Target, a Bacteroidales Phage-Barnase-EndoU-ColicinE5/D-RelE like nuclease 3 domain-containing protein (possibly one domain of it): MRFTVTNGIKMDVEVTKSDLKTIASKNTQDNRFNAFKNKLAQDIRGFIEKAKYEGWREVIPGKHPETAYFAYFSRELGEKAYLCIRKIKNTGLFKPYAIIDQKTFDAEITNLRK

Starting antibody Fv: VH: QVQLVQSGAEVKKPGSSVKVSCKASGYNFAKHFINWVRQAPGQGLEYLGIILALLGMYNYNEKFKGRVTITADKSTSTAYMELSSLRSEDTAVYYCARIVNPNFYVEKDEAVWGQGTMVTVSS VL: DVVMTQSPLSLPVTLGQPASISCRSSQSAVRRQGRILLYWFQQRPGQSPRRLIYQGSNRDSGVPDRFSGSGSGTDFTLKISRVEAEDVGVYYCMQANNFPITFGQGTKLEIK

Backbone model:
């Protein structure tokens, strides 16, 4: 599925079954959050269109050779969840990578920041 | 060293459009926000919108009802702000500025404002 | 929109004396983990604004140590410990926690 986000963010997004499997495989220790994450993955477009920008990070050297960078967006829906989205070098498309909780977001954005 | 240089002053008639340029130097243009802010004579600062070229991210203050368009050209390290359907109330100095880090969770960033572009709208 | 309210709007000060400018935000300017997205700017007569303080209390490079920012949540203060002639101008607070970014009305600092 491909769509363009026009709500102040100019992104051409592609969501495949492989992307959804990747999101599903990235579980936390909190099974309640894992279930919440999997519900959110059913409507990635709806998530992004109402999300708040939270930051971006570089790719870790030697990892994700197809990825230019990662960006993070959040929504609060009873709980706060963060969408990690990546830009693909060859196509310029944005692809969802993970839906993560606050603890994981804090670790990813602060430990990898310049 | 970090610098934003804007295009020159403009005099415009009501109903026309203006496009102000903002050329960045001394840093990686695409990785930092460019904000647009204006100041009417004798007045305070008013926010127009933002772009982050790296992400293709932009947003506009809804006050301007779709009259503002902000773009960037990564190859020339230049941001643009276009304001359409000009009115006399749009007479102001228009600034581009790098003032907020794109990653809100890091510190140590340089801030810089462009020199300002006077746009005068008169009949 | 988040409303930023400065007080006072006009601030005549005797050289060498302290000055204090208050800024209240209608919504919190603090993100999770205590990150403060509140900024202070100085605009000298005829010049572009200049950032003095970022993220609540951090001075930009080249800003004299007589300037300090403090506060959290919705209430913030810029202090100048000893006002100098070069400090004449208009001071603005700005929040970046919610879009659109919004500024206070400005505080005009003048020497008595």
């Amino acid at each position: 599925m491909r769509f363009t986000v026009t709500n102040g963010i100019k992104m051409d997004v592609e969501v495949t079954k492989s992307d959804l499997k990747t999101i599903a495989s990235k579980n936390t220790q909190d099974n309640r959050f894992n279930a919440f994450k999997n519900k959110l993955a059913q409507d990635i477009r709806g998530f992004i269109e109402k999300a708040k920008y939270e930051g971006w990070r570089e790719v870790i050297p030697g990892k994700h050779p197809e990825t230019a960078y990662f960006a993070y967006f959040s929504r609060e829906l009873g709980e706060k969840a963060y969408l990690c989205i990546r830009k693909i070098k060859n196509t310029g498309l944005f692809k969802p990578y993970a839906i993560i909780d606050q603890k994981t977001f804090d670790a990813e954005i602060t430990n990898l920041r310049k | 060293q970090v610098q934003l240089v804007q295009s020159g002053a403009e005099v415009k008639k009501p109903g026309s459009s203006v496009k102000v340029s903002c050329k960045a130097s001394g840093y990686n243009f695409a990785k930092h926000f460019i904000n647009w802010v204006r100041q009417a004579p004798g007045q305070g600062l008013e926010y127009l919108g933002i772009i982050l070229a790296l992400l293709g991210m932009y947003n506009y203050n809804e006050k301007f009802k779709g009259r503002v368009t902000i773009t960037a050209d990564k190859s020339t390290s230049t941001a643009y702000m276009e304001l359409s359907s000009l009115r006399s109330e749009d007479t102001a100095v228009y600034y581009c500025a790098r003032i907020v880090n794109p990653n809100f969770y890091v510190e140590k960033d340089e801030a810089v404002w462009g020199q300002g572009t006077m746009v005068t709208v008169s009949s | 929109d988040v409303v930023m309210t400065q007080s006072p709007l006009s601030l005549p000060v005797t050289l060498g004396q302290p000055a204090s400018i208050s800024c209240r935000s209608s919504q919190s300017a603090v993100r999770r983990q205590g990150r403060i997205l509140l900024y202070w700017f100085q605009q000298r007569p005829g010049q572009s604004p200049r950032r003095l303080i970022y993220q609540g209390s951090n001075r930009d490079s080249g800003v004299p140590d007589r300037f300090s920012g403090s506060g959290s949540g919705t209430d913030f203060t810029l202090k100048i410990s000893r006002v100098e002639a070069e400090d004449v101008g208009v001071y603005y607070c700005m929040q970046a926690n919610n879009f659109p970014i919004t500024f206070g009305q400005g505080t005009k600092l003048e020497i008595k």

The site centres on a target strand that includes Tyr53, Glu54 and Trp56 and leads into Glu58. Around it lie Tyr69 and Phe94, the segment from Gly8 to Met11, and a helix bearing Phe105 and Ile109. Binder residues are marked HC (heavy chain) or LC (light chain) and numbered sequentially along each chain; unmarked residues are the target's. All structures and outcomes in this ranked series of variants come from prediction, not measurement.

## Step 1: HC 104

Here's what glutamate in place of HC Phe104 does to this binder: it lowers predicted affinity. The CDR-H3 phenyl ring rests against Tyr53, whereas glutamate finds no lasting partner, so the cost probably reflects lost aromatic packing.

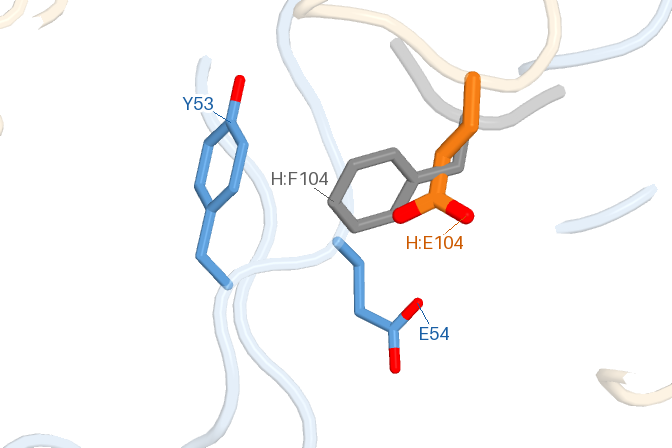
Glutamate in place of HC Phe104 near Tyr53 and Glu54, with the old side chain gray, the new one orange and target residues blue. Throughout, dashed lines are the polar contacts of just the one model drawn; a bond that most other predictions lack is treated as absent in the text.

## Step 2: HC 31 and 103

Introduced together, methionine in place of HC Lys31 and leucine in place of HC Asn103 give a predicted affinity that is severely compromised. The CDR-H1 lysine pairs with Glu58, and the CDR-H3 asparagine hydrogen-bonds to the Trp56 backbone. Neither hydrophobic replacement can supply those bonds, but the variant cannot be placed reliably, and the two effects are not separated.

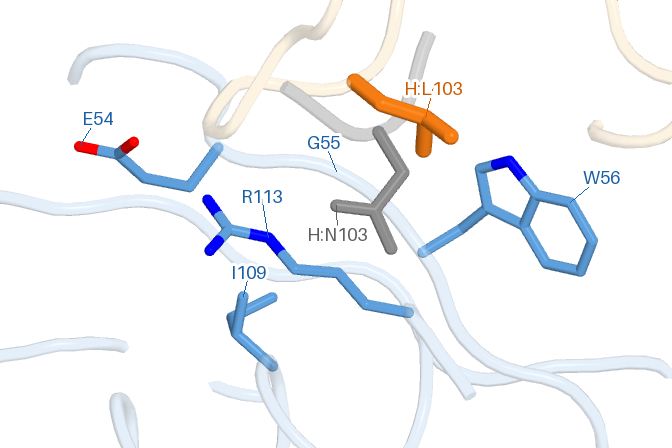
Leucine in place of HC Asn103, with Trp56 and Ile109.

## Step 3: HC 59 and 103

Per the model, binding with glutamine in place of HC Asn59 and valine in place of HC Asn103 moves sharply downward from the running best. HC Asn59, in CDR-H2, lies against Gly8. The variant's pose is uncertain, though suspicion falls on HC 103, which again loses its amide.

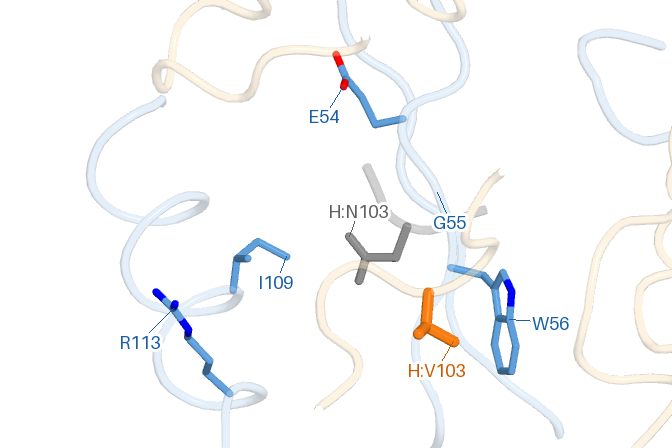
Valine in place of HC Asn103, with Trp56 and Ile109.

## Step 4: HC 33 and LC 31

Leucine in place of HC Phe33, with glutamine in place of LC Arg31, lowers predicted affinity. The CDR-H1 ring only grazes Tyr53, while the CDR-L1 arginine forms a salt bridge with Glu54. Losing that charge is a plausible cause, but no dependable pose or single substitution confirms it.

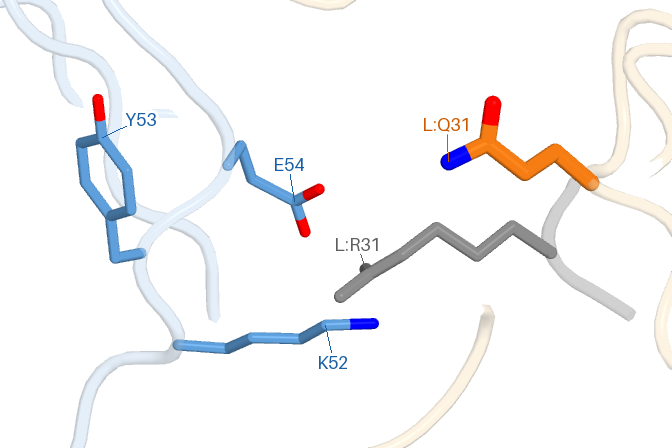
Glutamine in place of LC Arg31, with Lys52, Tyr53 and Glu54.

## Step 5: HC 105

Introduced into CDR-H3, arginine in place of HC Tyr105 gives a compromised modelled affinity. Tyrosine hydrogen-bonds to Glu54 and leans on Phe105 and Ile109. Arginine instead lies against Arg113, and HC Pro102 and HC Phe104 lose their hold on Tyr53. A long cation may be poorly suited beside another positive charge.

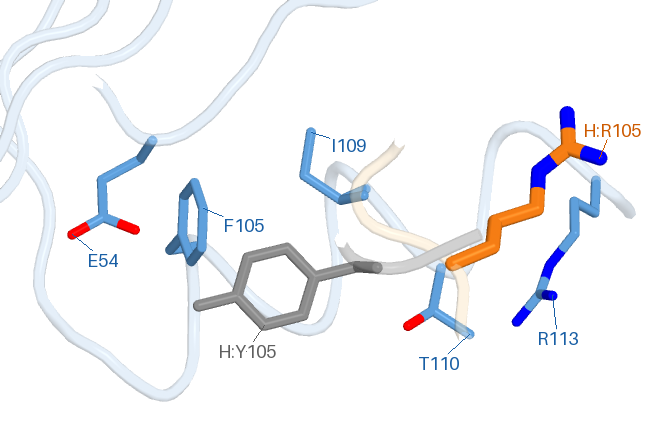
Arginine in place of HC Tyr105, with Glu54, Phe105, Ile109 and Arg113.

## Step 6: HC 103

With isoleucine in place of HC Asn103, computed binding moves far below the running best. No trustworthy pose emerges, but this substitution stands alone. Together with the leucine and valine variants, it suggests that this position beside the Trp56 backbone suits a hydrogen-bonding side chain better than an aliphatic one.

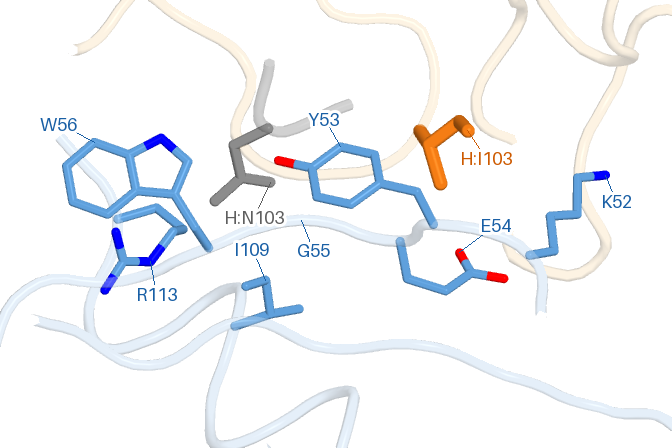
Isoleucine in place of HC Asn103, laid onto the earlier design's pose near Trp56 and Ile109.

## Step 7: HC 102 and LC 37

Here's what phenylalanine in place of HC Pro102 and arginine in place of LC Leu37 do: they raise predicted affinity. In CDR-H3, ring packing on Tyr53 replaces a backbone hydrogen bond to it. In CDR-L1, arginine just reaches the acidic Glu54, where leucine has no stable contact. HC Met57 also gains Met11 and Phe73, although HC Tyr105 releases Glu54 and Phe105. Either substitution could be responsible, and both are carried forward.

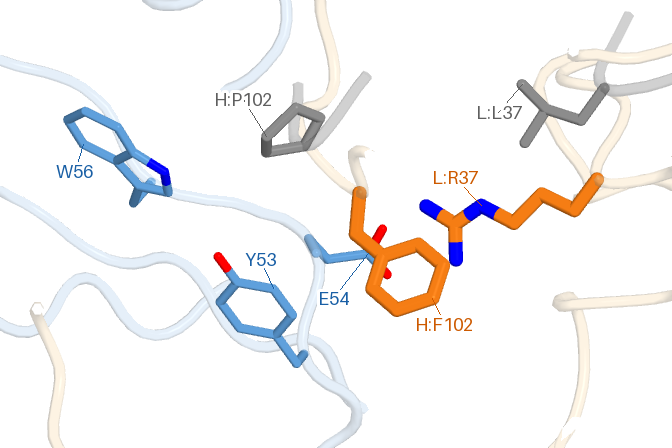
Phenylalanine in place of HC Pro102 and arginine in place of LC Leu37, with Tyr53, Glu54 and Trp56.

## Step 8: HC 31

Introduced into this binder, phenylalanine in place of HC Lys31 gives a reduced predicted affinity. Both side chains touch Trp56, but only lysine forms a salt bridge with Glu58. That loss apparently outweighs new hydrogen bonds elsewhere.

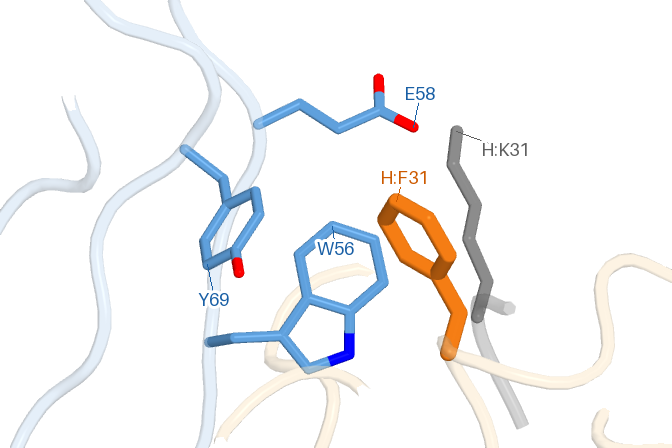
Phenylalanine in place of HC Lys31, with Trp56, Glu58 and Tyr69.

## Step 9: HC 56 and 57

Per the model, glutamate in place of HC Gly56 and tyrosine in place of HC Met57 move binding downward. The CDR-H2 methionine nestles among Ile9, Met11, Tyr53 and Phe73; tyrosine gives up Met11 and Phe73 and picks up Gly8. Glutamate merely brushes Gly8 and Ile9. The pose shifts and HC Tyr58 loses its backbone bond to Lys10, suggesting that one or both larger residues fit poorly.

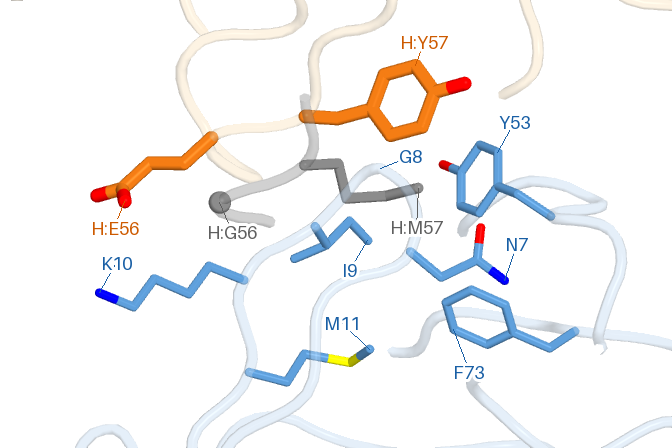
Glutamate in place of HC Gly56 and tyrosine in place of HC Met57, with Gly8, Ile9, Met11 and Tyr53.

## Step 10: HC 103

Glutamine in place of HC Asn103 keeps predicted affinity about unchanged. In the current running best, asparagine sits against Trp56, and glutamine does likewise. Keeping the amide may explain the tolerance, although the aliphatic variants have a different background. Asparagine stays.

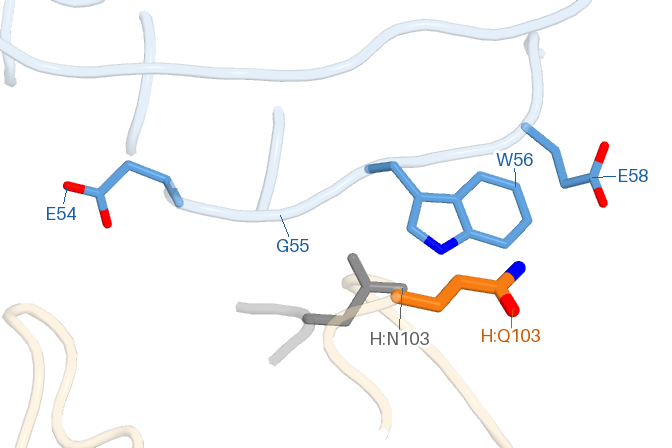
Glutamine in place of HC Asn103, with Trp56 and Glu58.

## Step 11: LC 99

Introduced into CDR-L3, leucine in place of LC Phe99 gives a modelled affinity that is essentially conserved. Phenylalanine skims Gly8, whereas leucine settles against Gly8 and Ile9. The added contact brings no clear benefit, and the substitution is not kept.

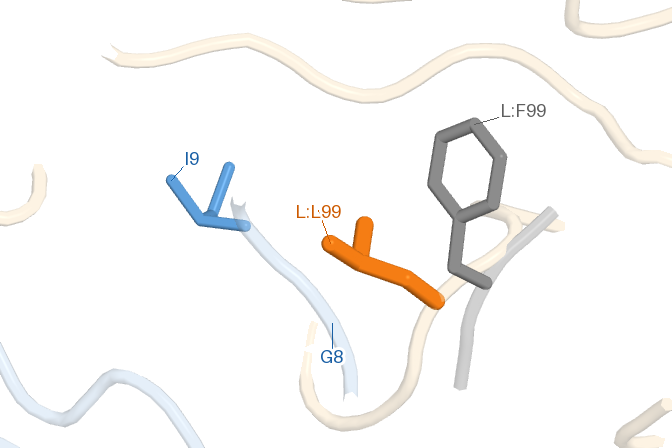
Leucine in place of LC Phe99, with Gly8 and Ile9.

## Step 12: HC 55

With glycine in place of HC Leu55, predicted binding moves sharply upward from the running best. Leucine contacts Met11, Trp56 and Phe94; glycine instead makes a backbone hydrogen bond to Tyr69, and HC Leu52 comes to rest on Trp56 and Tyr69. Removing the side chain plausibly lets CDR-H2 seat better on this aromatic patch. Glycine is carried forward.

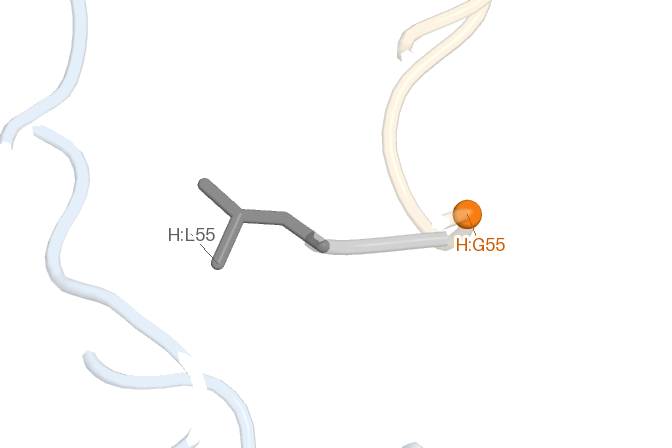
Glycine in place of HC Leu55, with the old binder laid onto the new pose and no target residue close enough to draw.

## Step 13: HC 54 and LC 32

Phenylalanine in place of HC Leu54, with asparagine in place of LC Arg32, leaves computed affinity roughly unchanged. The CDR-H2 ring retains contact with Tyr69 and adds Ala68. In CDR-L1, a salt bridge to Glu76 and an unfavorable approach to Lys80 give way to hydrogen bonds with Glu54 and Lys80. Gains and losses may cancel, and neither substitution is kept.

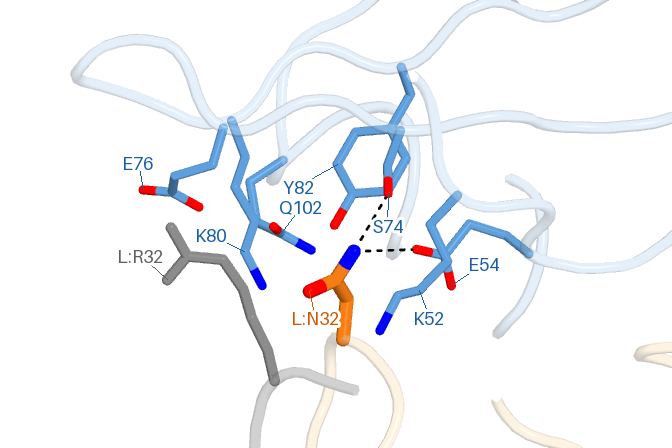
Asparagine in place of LC Arg32, with Glu54, Glu76 and Lys80.

## Step 14: HC 105

Introduced into the binder, asparagine in place of HC Tyr105 gives an improved predicted affinity. Tyrosine by now spans Arg57, Glu58 and the stretch from Glu108 to Asn111. Asparagine confines itself to Glu58, hydrogen-bonding to its backbone, while HC Phe33 regains Tyr53. A compact, neutral side chain may let CDR-H3 fit more comfortably. It joins the running best.

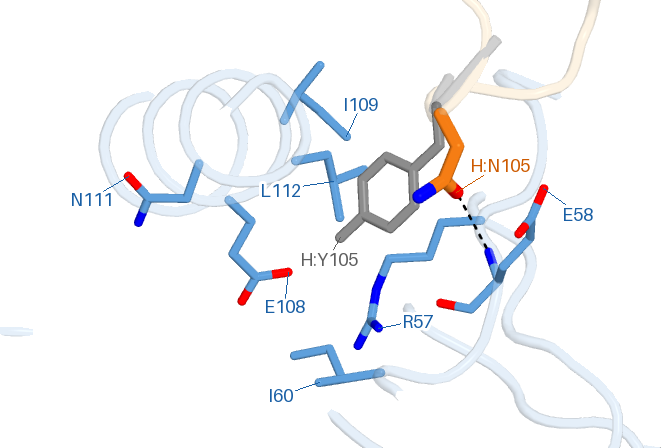
Asparagine in place of HC Tyr105, with Arg57, Glu58, Ile109 and Asn111.

## Step 15: HC 56

Per the model, binding with tryptophan in place of HC Gly56 moves downward from the running best. Glycine makes only glancing contacts, whereas the indole lies against Tyr53, Trp56, Tyr69, Ala71 and Phe94. However, HC Leu52 and HC Gly55 lose their interactions with Tyr69, and HC Leu54 leaves Trp56. The bulky ring seems to displace more than it contributes.

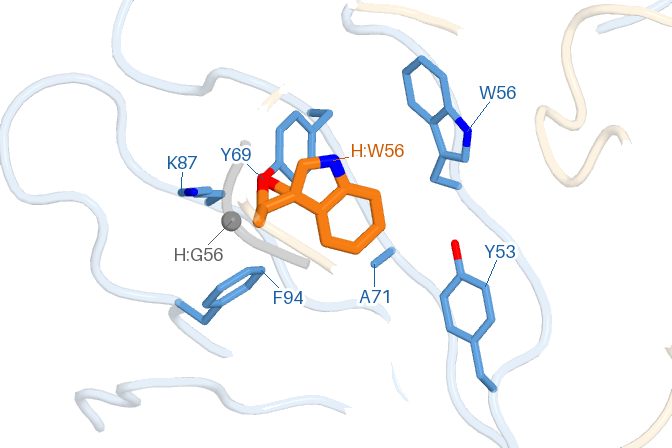
Tryptophan in place of HC Gly56, with Tyr53, Trp56, Tyr69 and Phe94.

## What the predictions favor

The best design combines HC Gly55, HC Phe102, HC Asn105 and LC Arg37. Its modelled interface is confident, and its predicted binding ranks far above that of the start.

Final sequence: VH: QVQLVQSGAEVKKPGSSVKVSCKASGYNFAKHFINWVRQAPGQGLEYLGIILALGGMYNYNEKFKGRVTITADKSTSTAYMELSSLRSEDTAVYYCARIVNFNFNVEKDEAVWGQGTMVTVSS VL: DVVMTQSPLSLPVTLGQPASISCRSSQSAVRRQGRIRLYWFQQRPGQSPRRLIYQGSNRDSGVPDRFSGSGSGTDFTLKISRVEAEDVGVYYCMQANNFPITFGQGTKLEIK

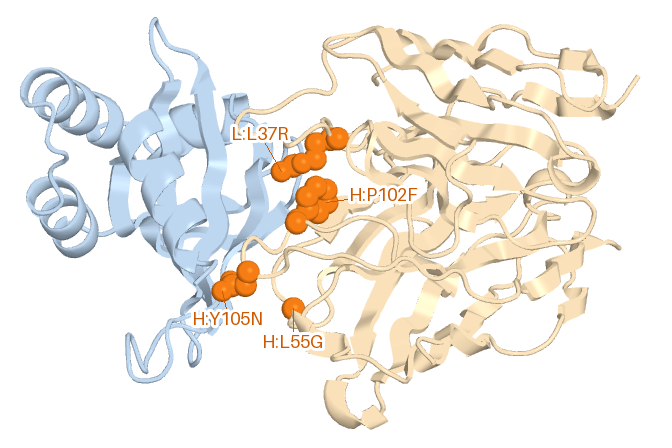
The final complex, with the target pale blue, the binder pale orange and side chains that differ from the start as orange spheres.

The predictions favor a CDR-H3 that follows the target's central strand. Aromatic residues at HC 102 and HC 104 cover Tyr53, Phe105 and Ile109 while their backbones pair with Trp56. An amide suits HC 103, and a small polar residue at HC 105 reaches Glu58. In CDR-H2, glycines at HC 55 and HC 56 appear to make room for hydrophobic HC Leu52, HC Leu54 and HC Met57 on Trp56 and Tyr69. Positive side chains meet the acidic residues: HC Lys31 at Glu58, and LC Arg31, LC Arg35 and LC Arg37 around Glu54.

The predictions disfavor aliphatic residues at HC 103, glutamate at HC 104, arginine at HC 105, loss of the charge at HC 31, and bulk at HC 55 or HC 56, even where the larger side chain touches more of the target.